The binder, an antibody Fv, covered a surface of helices and adjoining loops on UPF0235 protein I1E95_04230 from Synechococcales. This surface mixed acidic and basic side chains with nonpolar patches and exposed backbone. All structures and effects on binding were computational predictions and have not been tested experimentally.

Target sequence: MTASESIALWIQPRSRRNEVVGLRDDAVVIRLTAQPVEGAANEALQRFIAERLGVAASRVALVRGQSSRRKWIAVEGFSVDEVRCALLGLRGRQK

Starting design: VH: QITLKESGPTLVKPTQTLTLTCTFSGFDDNDFLVRISWIRQPPGKALEWLASISAFGNKYNNPSLKSRLTVTKDTSKNQVVLTMTNMDPVDTATYYCARWDGLMGRGWRFDIWGQGTLVTVSS VL: DIQMTQSPSSLSTSVGDRVTITCRASQDIDNYLAWYQQKPGKAPKLLIYAADRLQSGVASRFSGSGSGTDFTFTISSLQPEDVATYFCQQNYGLVLTFGQGTKLEIK

Backbone model:
């Protein structure tokens, strides 16, 4: 997966709970309870994304930003737009 | 009321291209956690997932059918179209349109099905 | 592809009996499994998702259990309207696959 096929995230570690906050410059802002230790935060992020999308954690790849708060991820079987909308809770409303 | 209905020919000759249309109503075409899907069932055999298309037009095909499948969407008519090339008698089946819907967590499933249309491939 | 194998292939039993159908996945699929009912001449109907979650509007006599590779579907007390074929389906992999089905009949 290239950076153009991944979704940009902005990570806020050491938060009270795992949650999606919103957007910042087309990056999805995510709060994680995990400490800012690289491996722990990355694993927590992958689990959170997988749970949010209802897929196995192995389908979530950290493409870029392993040691940065700015991260890029891809989800196997989902497009960038699908992942972004699912994370933001943007689901078409029935009238 | 959410509905899905399949339409198209019921008899196709070998080598011809099958075109089936799924017309849906009762939910937004832009629902990001929804895919309109095609599934077939040969008489007396297991269901086989063929293809899905998302609200954004992203296409997901069963690789076992190689490039025989094309799925497209006409948003102006709430329609999803399946095209399957080079039909063979083994492709005789009931073809279903179904909604693949996800919930947060591990809830992905086919929650709404059309009634299906039998397509016979015969000389 | 993940293969789903059901047992038994057919079952004949009496109204009021407890019915158990099993489904085995060719690899660990966690709880990414659904169960469907298909009555003769009709489209499938979703009963159970996420291995053990009852779909809205489905009778409580239907239940599911299991995780990993071995899954069980149960009808606590068989009713005449339950004559159908039952299928499991996994959504763990990218290619969605179904079990071959279990045909349930009443004696």
């Amino acid at each position: 997966m290239t950076a153009s096929e991944s979704i940009a995230l902005w990570i806020q570690p050491r938060s009270r709970r795992n949650e999606v906050v919103g957007l910042r410059d087309d990056a999805v802002v995510i709060r994680l309870t995990a400490q800012p230790v690289e491996g722990a935060a990355n694993e927590a992020l992958q689990r959170f994304i997988a749970e949010r999308l209802g897929v196995a954690a192995s389908r979530v790849a950290l493409v870029r930003g392993q040691s940065s708060r700015r991260k890029w991820i891809a989800v196997e079987g989902f497009s960038v737009d699908e992942v972004r909308c699912a994370l933001l809770g943007l689901r078409g409303r029935q009238k | 009321q959410i509905t899905l209905k399949e339409s198209g020919p019921t008899l196709v000759k070998p080598t011809q291209t099958l075109t089936l249309t799924c017309t849906f109503s009762g939910f937004d075409d832009n629902d990001f956690l929804v895919r309109i899907s095609w599934i077939r069932q040969p008489p007396g055999k297991a269901l086989e997932w063929l293809a899905s298309i998302s609200a954004f037009g992203n296409k997901y095909n069963n690789p076992s059918l190689k490039s025989r499948l094309t799925v497209t969407k006409d948003t102006s008519k709430n329609q999803v179209v399946l095209t399957m090339t080079n039909m063979d008698p083994v492709d005789t089946a009931t073809y279903y349109c179904a909604r693949w819907d996800g919930l947060m967590g591990r809830g992905w499933r086919f929650d709404i099905w059309g009634q299906g249309t039998l397509v016979t491939v015969s000389s | 592809d993940i293969q789903m194998t059901q047992s038994p292939s057919s079952l004949s039993t009496s109204v009021g009996d407890r019915v158990t159908i099993t489904c085995r996945a060719s690899q660990d699929i966690d709880n990414y499994l659904a169960w469907y009912q298909q009555k003769p001449g009709k489209a499938p109907k979703l009963l159970i998702y996420a291995a053990d979650r009852l779909q809205s509007g489905v009778a409580s006599r239907f239940s599911g259990s299991g995780s990993g590779t071995d899954f069980t579907f149960t009808i606590s007390s068989l009713q005449p309207e339950d004559v159908a074929t039952y299928f499991c389906q996994q959504n763990y992999g990218l290619v969605l696959t179904f079990g071959q089905g279990t045909k349930l009949e009443i004696k």

The site comprised target residues E51 to R59, the E76 to S79 loop, a helix bearing D81, E82, C85 and A86, and the loop around R91. Binder residues carry the prefix H: (heavy chain) or L: (light chain), and target residues have none. Numbering runs sequentially along each chain rather than following an antibody scheme.

## Mutant 1: H:N30H

H:N30H, in CDR-H1, ranked higher than the starting design and became the working design. The asparagine had only grazed G92, and the histidine lay just as lightly against G92 and Q94. Elsewhere, H:N58 and H:Y60 gained contacts with S79, while H:W108 lost its packing against G54. The faint contacts at the edited position did not explain the gain.

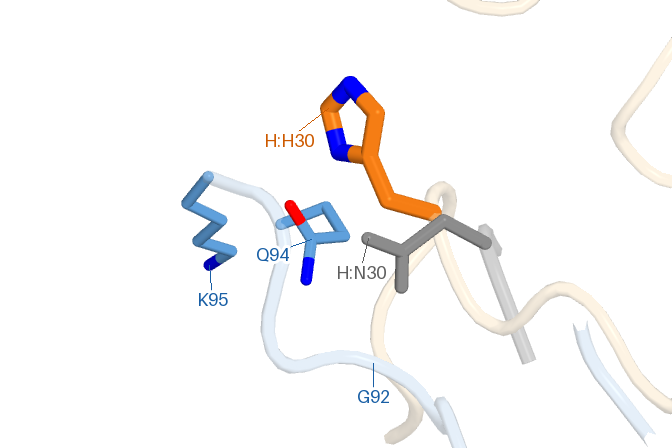
H:N30H beside G92, Q94 and K95, with the old side chain in gray, the new one in orange and target residues in blue. Throughout, dashed lines are the polar contacts of just the one model drawn; a bond that most other predictions lack is treated as absent in the text.

## Mutant 2: H:R35L

The CDR-H1 edit H:R35L was expected to reduce affinity sharply. The arginine had formed a salt bridge with E82 and a hydrogen bond to the G77 backbone, linking a target helix and its neighboring loop. Leucine's side chain can do neither, which may be why the mutant could not be placed reliably on the target.

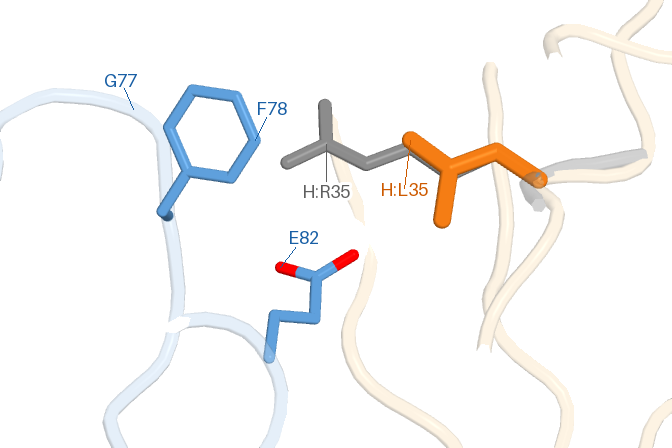
H:R35L overlaid on the working design's pose, with G77, F78 and E82.

## Mutant 3: H:Y60N

With H:Y60N in CDR-H2, the design ranked lower. The tyrosine had packed against E82 and hydrogen-bonded to both E82 and the S79 backbone, whereas the shorter asparagine scarcely reached G77. H:S54 and H:N58 picked up hydrogen bonds to E82, but these apparently did not make up for the missing ring.

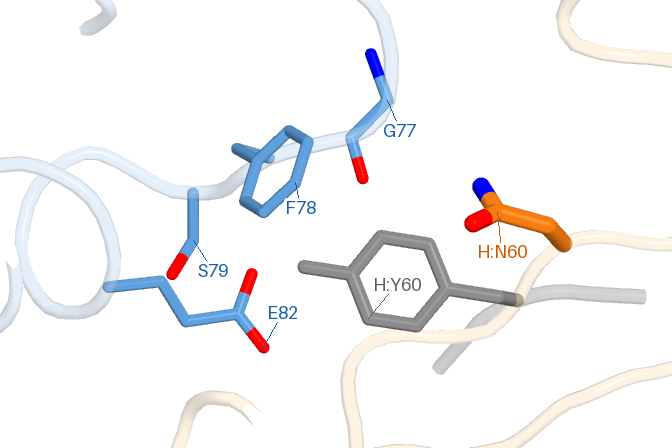
H:Y60N with G77, F78, S79 and E82.

## Mutant 4: H:R35T/H:W108F

H:R35T/H:W108F ranked far below the working design, and no reliable complex emerged. Threonine lacks the reach and charge with which arginine had paired with E82. In CDR-H3, the tryptophan had rested against F78 and hydrogen-bonded to the L53 backbone, and phenylalanine has no equivalent donor. Since an edit at H:R35 alone had already caused a large drop, the cost of H:W108F remained unknown.

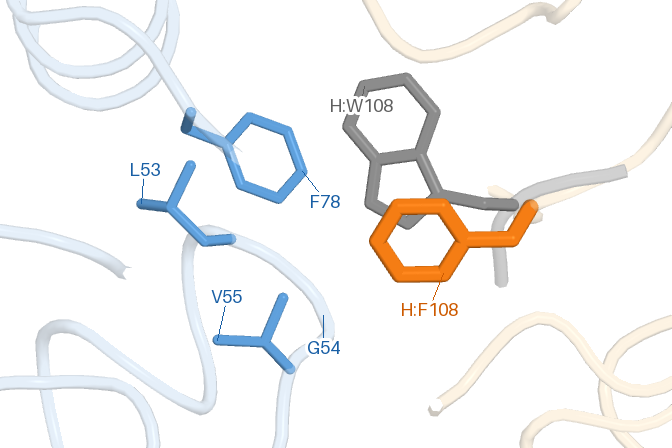
H:W108F overlaid on the working design's pose, with L53, G54, V55 and F78.

## Mutant 5: H:R35E/H:G105R

H:R35E/H:G105R was expected to reduce affinity severely, and its binding geometry was left uncertain. Glutamate would put a negative charge opposite E82, the former salt-bridge partner. H:G105 in CDR-H3 had made a backbone-to-backbone hydrogen bond with R52, a close approach that arginine might obstruct. The two effects could not be separated.

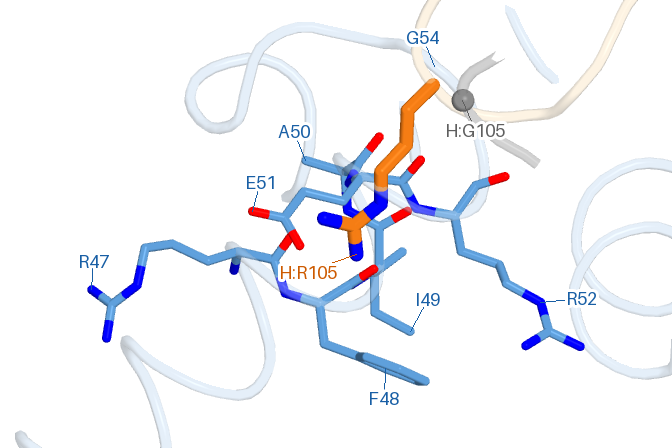
H:G105R overlaid on the working design's pose, with R47 to R52 and G54.

## Mutant 6: H:F56R

H:F56R, in CDR-H2, ranked much lower than the working design. The phenylalanine had lain across D81, E82 and C85 on the target helix. Arginine traded that packing for a salt bridge with D81. Although this patch is acidic, covering its nonpolar atoms with a ring seemed to matter more than matching its charge.

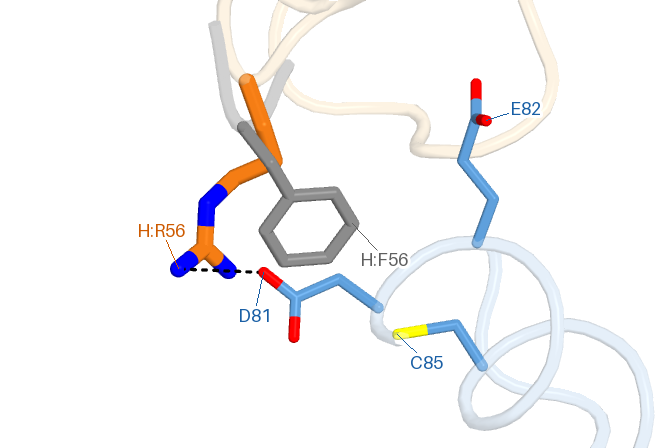
H:F56R with D81, E82 and C85.

## Mutant 7: H:G105H/H:W108Y

The paired CDR-H3 edits H:G105H/H:W108Y were expected to reduce affinity greatly, and gave no dependable pose. Histidine added bulk where glycine had approached the R52 backbone. Tyrosine holds its hydrogen-bond donor differently from tryptophan, so it may have been unable to reach the L53 backbone while resting on F78. Either edit could have been responsible.

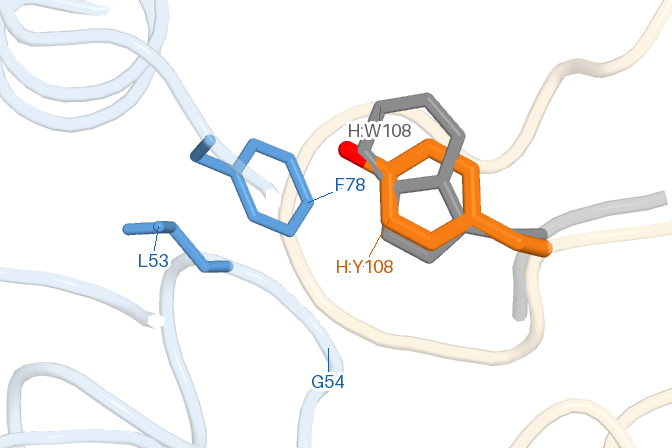
H:W108Y with L53, G54 and F78.

## Mutant 8: H:F56M

H:F56M ranked lower than the working design, though the drop was smaller than with arginine. Methionine kept the packing against D81 but lost that against E82 and C85. A flexible nonpolar chain thus appeared to be only a partial substitute for the broad, flat ring.

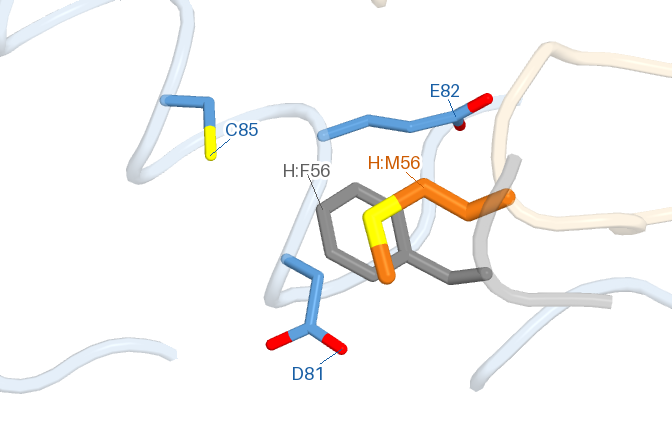
H:F56M beside D81, E82 and C85.

## Mutant 9: L:G93R

The CDR-L3 edit L:G93R was expected to enhance affinity and was carried forward. Glycine had made only marginal contact with R59, whereas arginine packed against E76 and formed a salt bridge with it. Engaging this acidic loop residue probably accounted for the gain, although the heavy chain also shifted: H:S54 and H:N58 gained hydrogen bonds to E82, and H:D101 lost its salt bridge with R91.

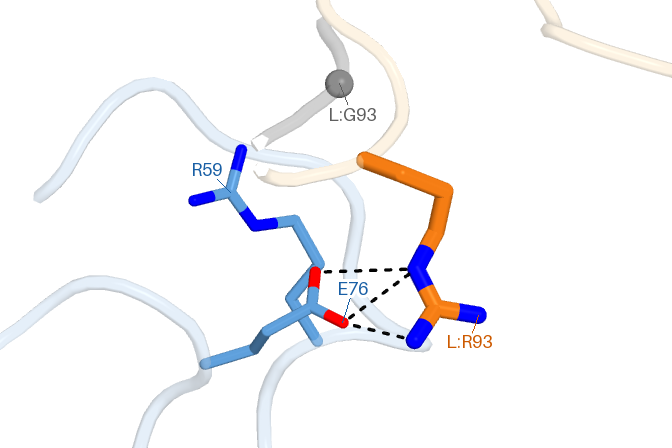
L:G93R with R59 and E76.

## Mutant 10: H:F56Q/H:N58Q

H:F56Q/H:N58Q ranked far lower than the updated working design. H:F56 had by then covered G92 and R93 as well as D81, E82 and C85, while its replacement merely brushed E82. Nearby in CDR-H2, H:Q58 still packed against S79 but lacked the asparagine's hydrogen bonds to S79 and E82. Both losses plausibly contributed.

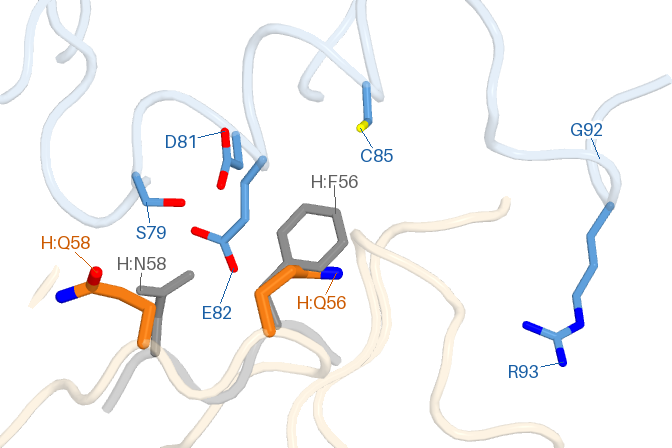
H:F56Q/H:N58Q with target residues S79, D81, E82, C85, G92 and R93.

## Mutant 11: L:R93Q

For L:R93Q, the expected effect was reduced affinity. Glutamine gave up the packing and salt bridge with E76 and only skimmed R59. The backbone hydrogen bonds from L:N91 to R59 and from L:L94 to E76 also disappeared. A neutral polar side chain did not suffice, suggesting that arginine's charge and reach were what suited this position.

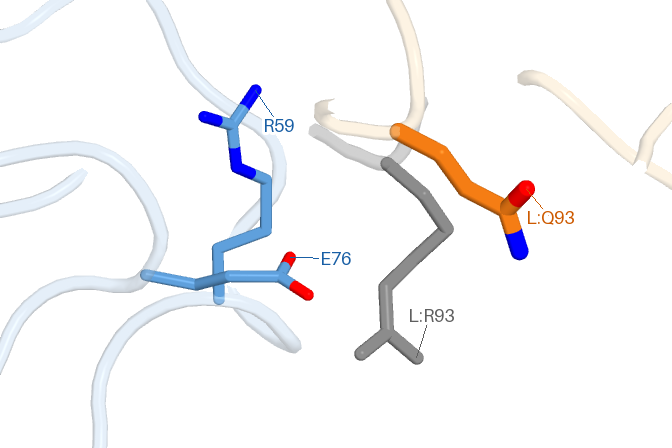
L:R93Q beside R59 and E76.

## Mutant 12: L:Y92F

L:Y92F, in CDR-L3, ranked about level with the working design and was not retained. Phenylalanine preserved the packing against A56 but, having no hydroxyl, lost the hydrogen bond to S58. That bond therefore seemed dispensable while the ring stayed in place.

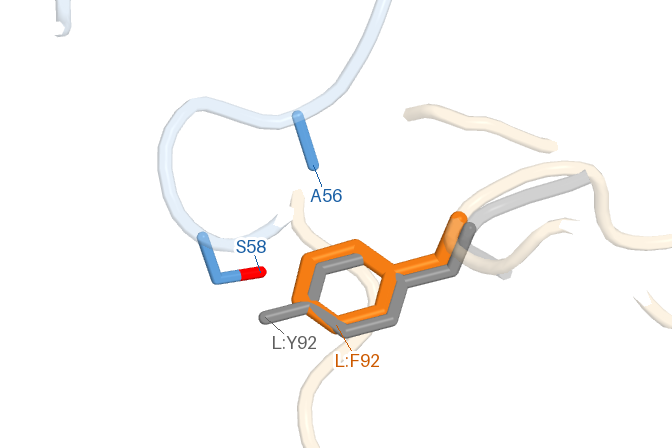
L:Y92F with A56 and S58.

## Mutant 13: L:Y92D

At the same position, L:Y92D was expected to reduce affinity. Aspartate gained a salt bridge and a backbone hydrogen bond with R59, but left A56 and S58. Taken with the phenylalanine mutant, this suggested that aromatic packing against A56 was worth more than the new charge pair, which would have to compete with water.

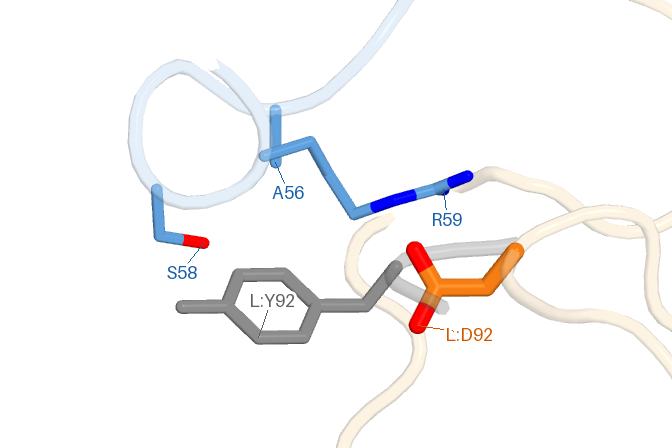
L:Y92D with A56, S58 and R59.

## Mutant 14: H:F32V/H:M104P

H:F32V/H:M104P ranked higher, and both edits entered the working design. In CDR-H1, phenylalanine had contacted C85, A86, L90 and R91, whereas the smaller valine sat on the helix at E82, C85 and A86. In CDR-H3, proline kept methionine's packing against R52 and may have stiffened the loop. H:H30 also gained a backbone hydrogen bond with G92, and H:L33 came to rest against L53. Neither edit was tried alone, so the gain could be assigned only to the pair.

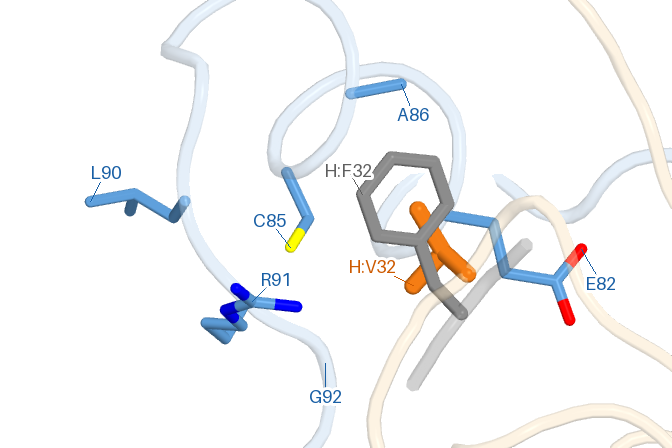
H:F32V with E82, C85, A86, L90, R91 and G92.

## Mutant 15: H:Y60H

H:Y60H was expected to leave affinity essentially unchanged, and the tyrosine was kept. It had packed against G77, F78 and E82 and hydrogen-bonded to E82 and the S79 backbone. Histidine retained only the G77 packing, so the contacts did not readily explain the tie. Given the lower rank of asparagine earlier, an aromatic ring may have been the main requirement.

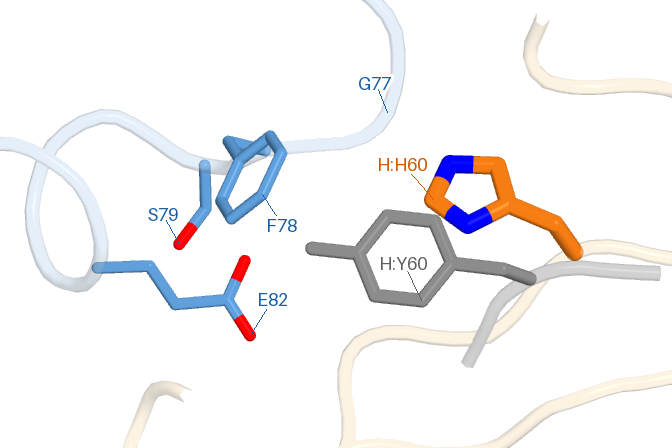
H:Y60H beside G77, F78, S79 and E82.

## Mutant 16: H:V32Y/L:Y92N

Combining H:V32Y/L:Y92N gave a design that ranked much lower. The bulkier H:Y32 touched C85 but no longer E82 or A86, and the contacts of H:H30 with G92 and H:L33 with L53 were lost. L:N92 exchanged the A56 and S58 contacts for a backbone hydrogen bond to R59, much as aspartate had. The share of each edit was unresolved.

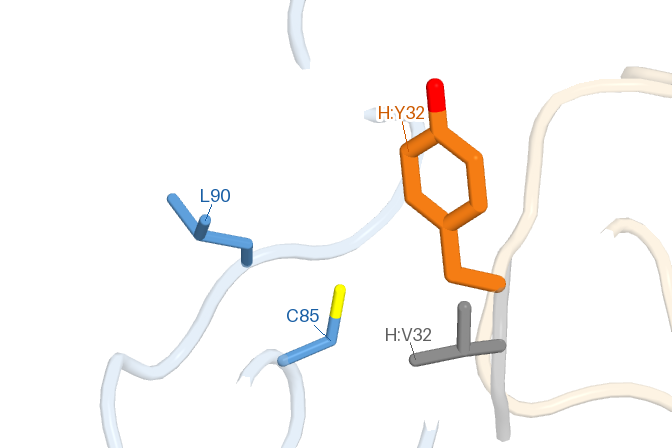
H:V32Y with C85 and L90, with the previous binder overlaid on the mutant's pose.

## Mutant 17: H:P104Y/H:W108V

H:P104Y/H:W108V was expected to reduce affinity substantially. Neither new residue held a stable contact with the target, so the packing against R52, G54 and F78 and the hydrogen bond to L53 at these positions were gone. H:G105 also lost its backbone bond with E51. H:W100 gained contact with F78, but the edits together appeared to have loosened CDR-H3.

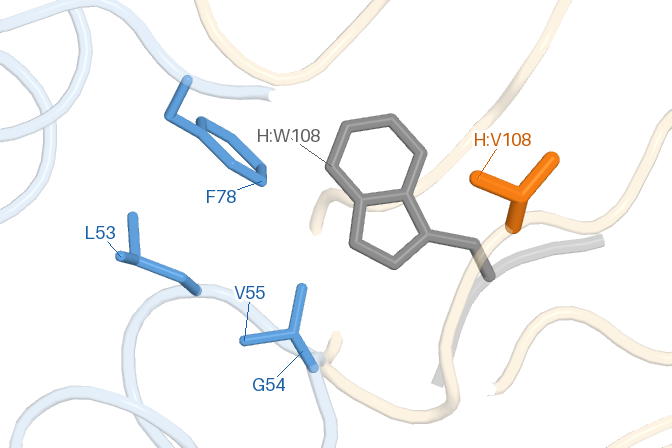
H:W108V with L53, G54, V55 and F78.

## Final design and target preferences

The best design of the series was mutant 14, which carried H:N30H/H:F32V/H:M104P/L:G93R and ranked far higher than the starting design. Its interface was predicted with confidence.

Final design: VH: QITLKESGPTLVKPTQTLTLTCTFSGFDDHDVLVRISWIRQPPGKALEWLASISAFGNKYNNPSLKSRLTVTKDTSKNQVVLTMTNMDPVDTATYYCARWDGLPGRGWRFDIWGQGTLVTVSS VL: DIQMTQSPSSLSTSVGDRVTITCRASQDIDNYLAWYQQKPGKAPKLLIYAADRLQSGVASRFSGSGSGTDFTFTISSLQPEDVATYFCQQNYRLVLTFGQGTKLEIK

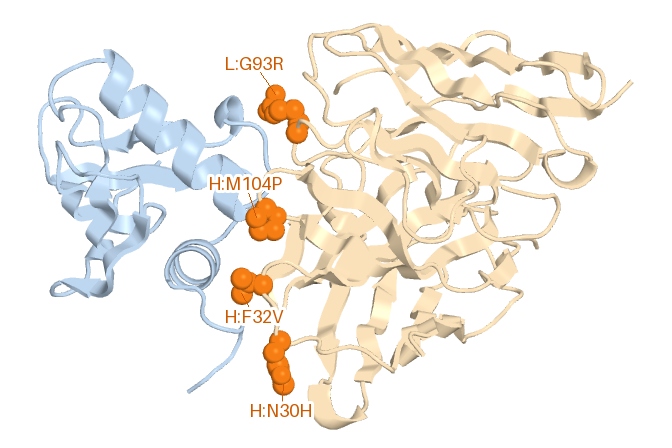
The whole final complex, with the target in pale blue, the binder in pale orange and side chains that differ from the start as orange spheres.

The predictions favored arginine at H:35, facing E82 and the G77 backbone, and at L:93, facing E76. They also favored aromatic rings: phenylalanine at H:56 across D81, E82 and C85, tyrosine or histidine at H:60 beside the G77 loop, and tyrosine or phenylalanine at L:92 against A56. Histidine was preferred to asparagine at H:30, for unclear reasons, and H:V32 and H:P104 were preferred as a pair. H:G105 and H:W108, which bonded to exposed target backbone, and H:N58, which bonded to S79 and E82, appeared worth keeping, although they were changed only alongside other edits.

The predictions argued against removing either arginine or replacing the rings at H:56, H:60 and L:92 with small polar or flexible side chains. At H:56 and L:92, even a new salt bridge did not recover the predicted affinity lost with the ring.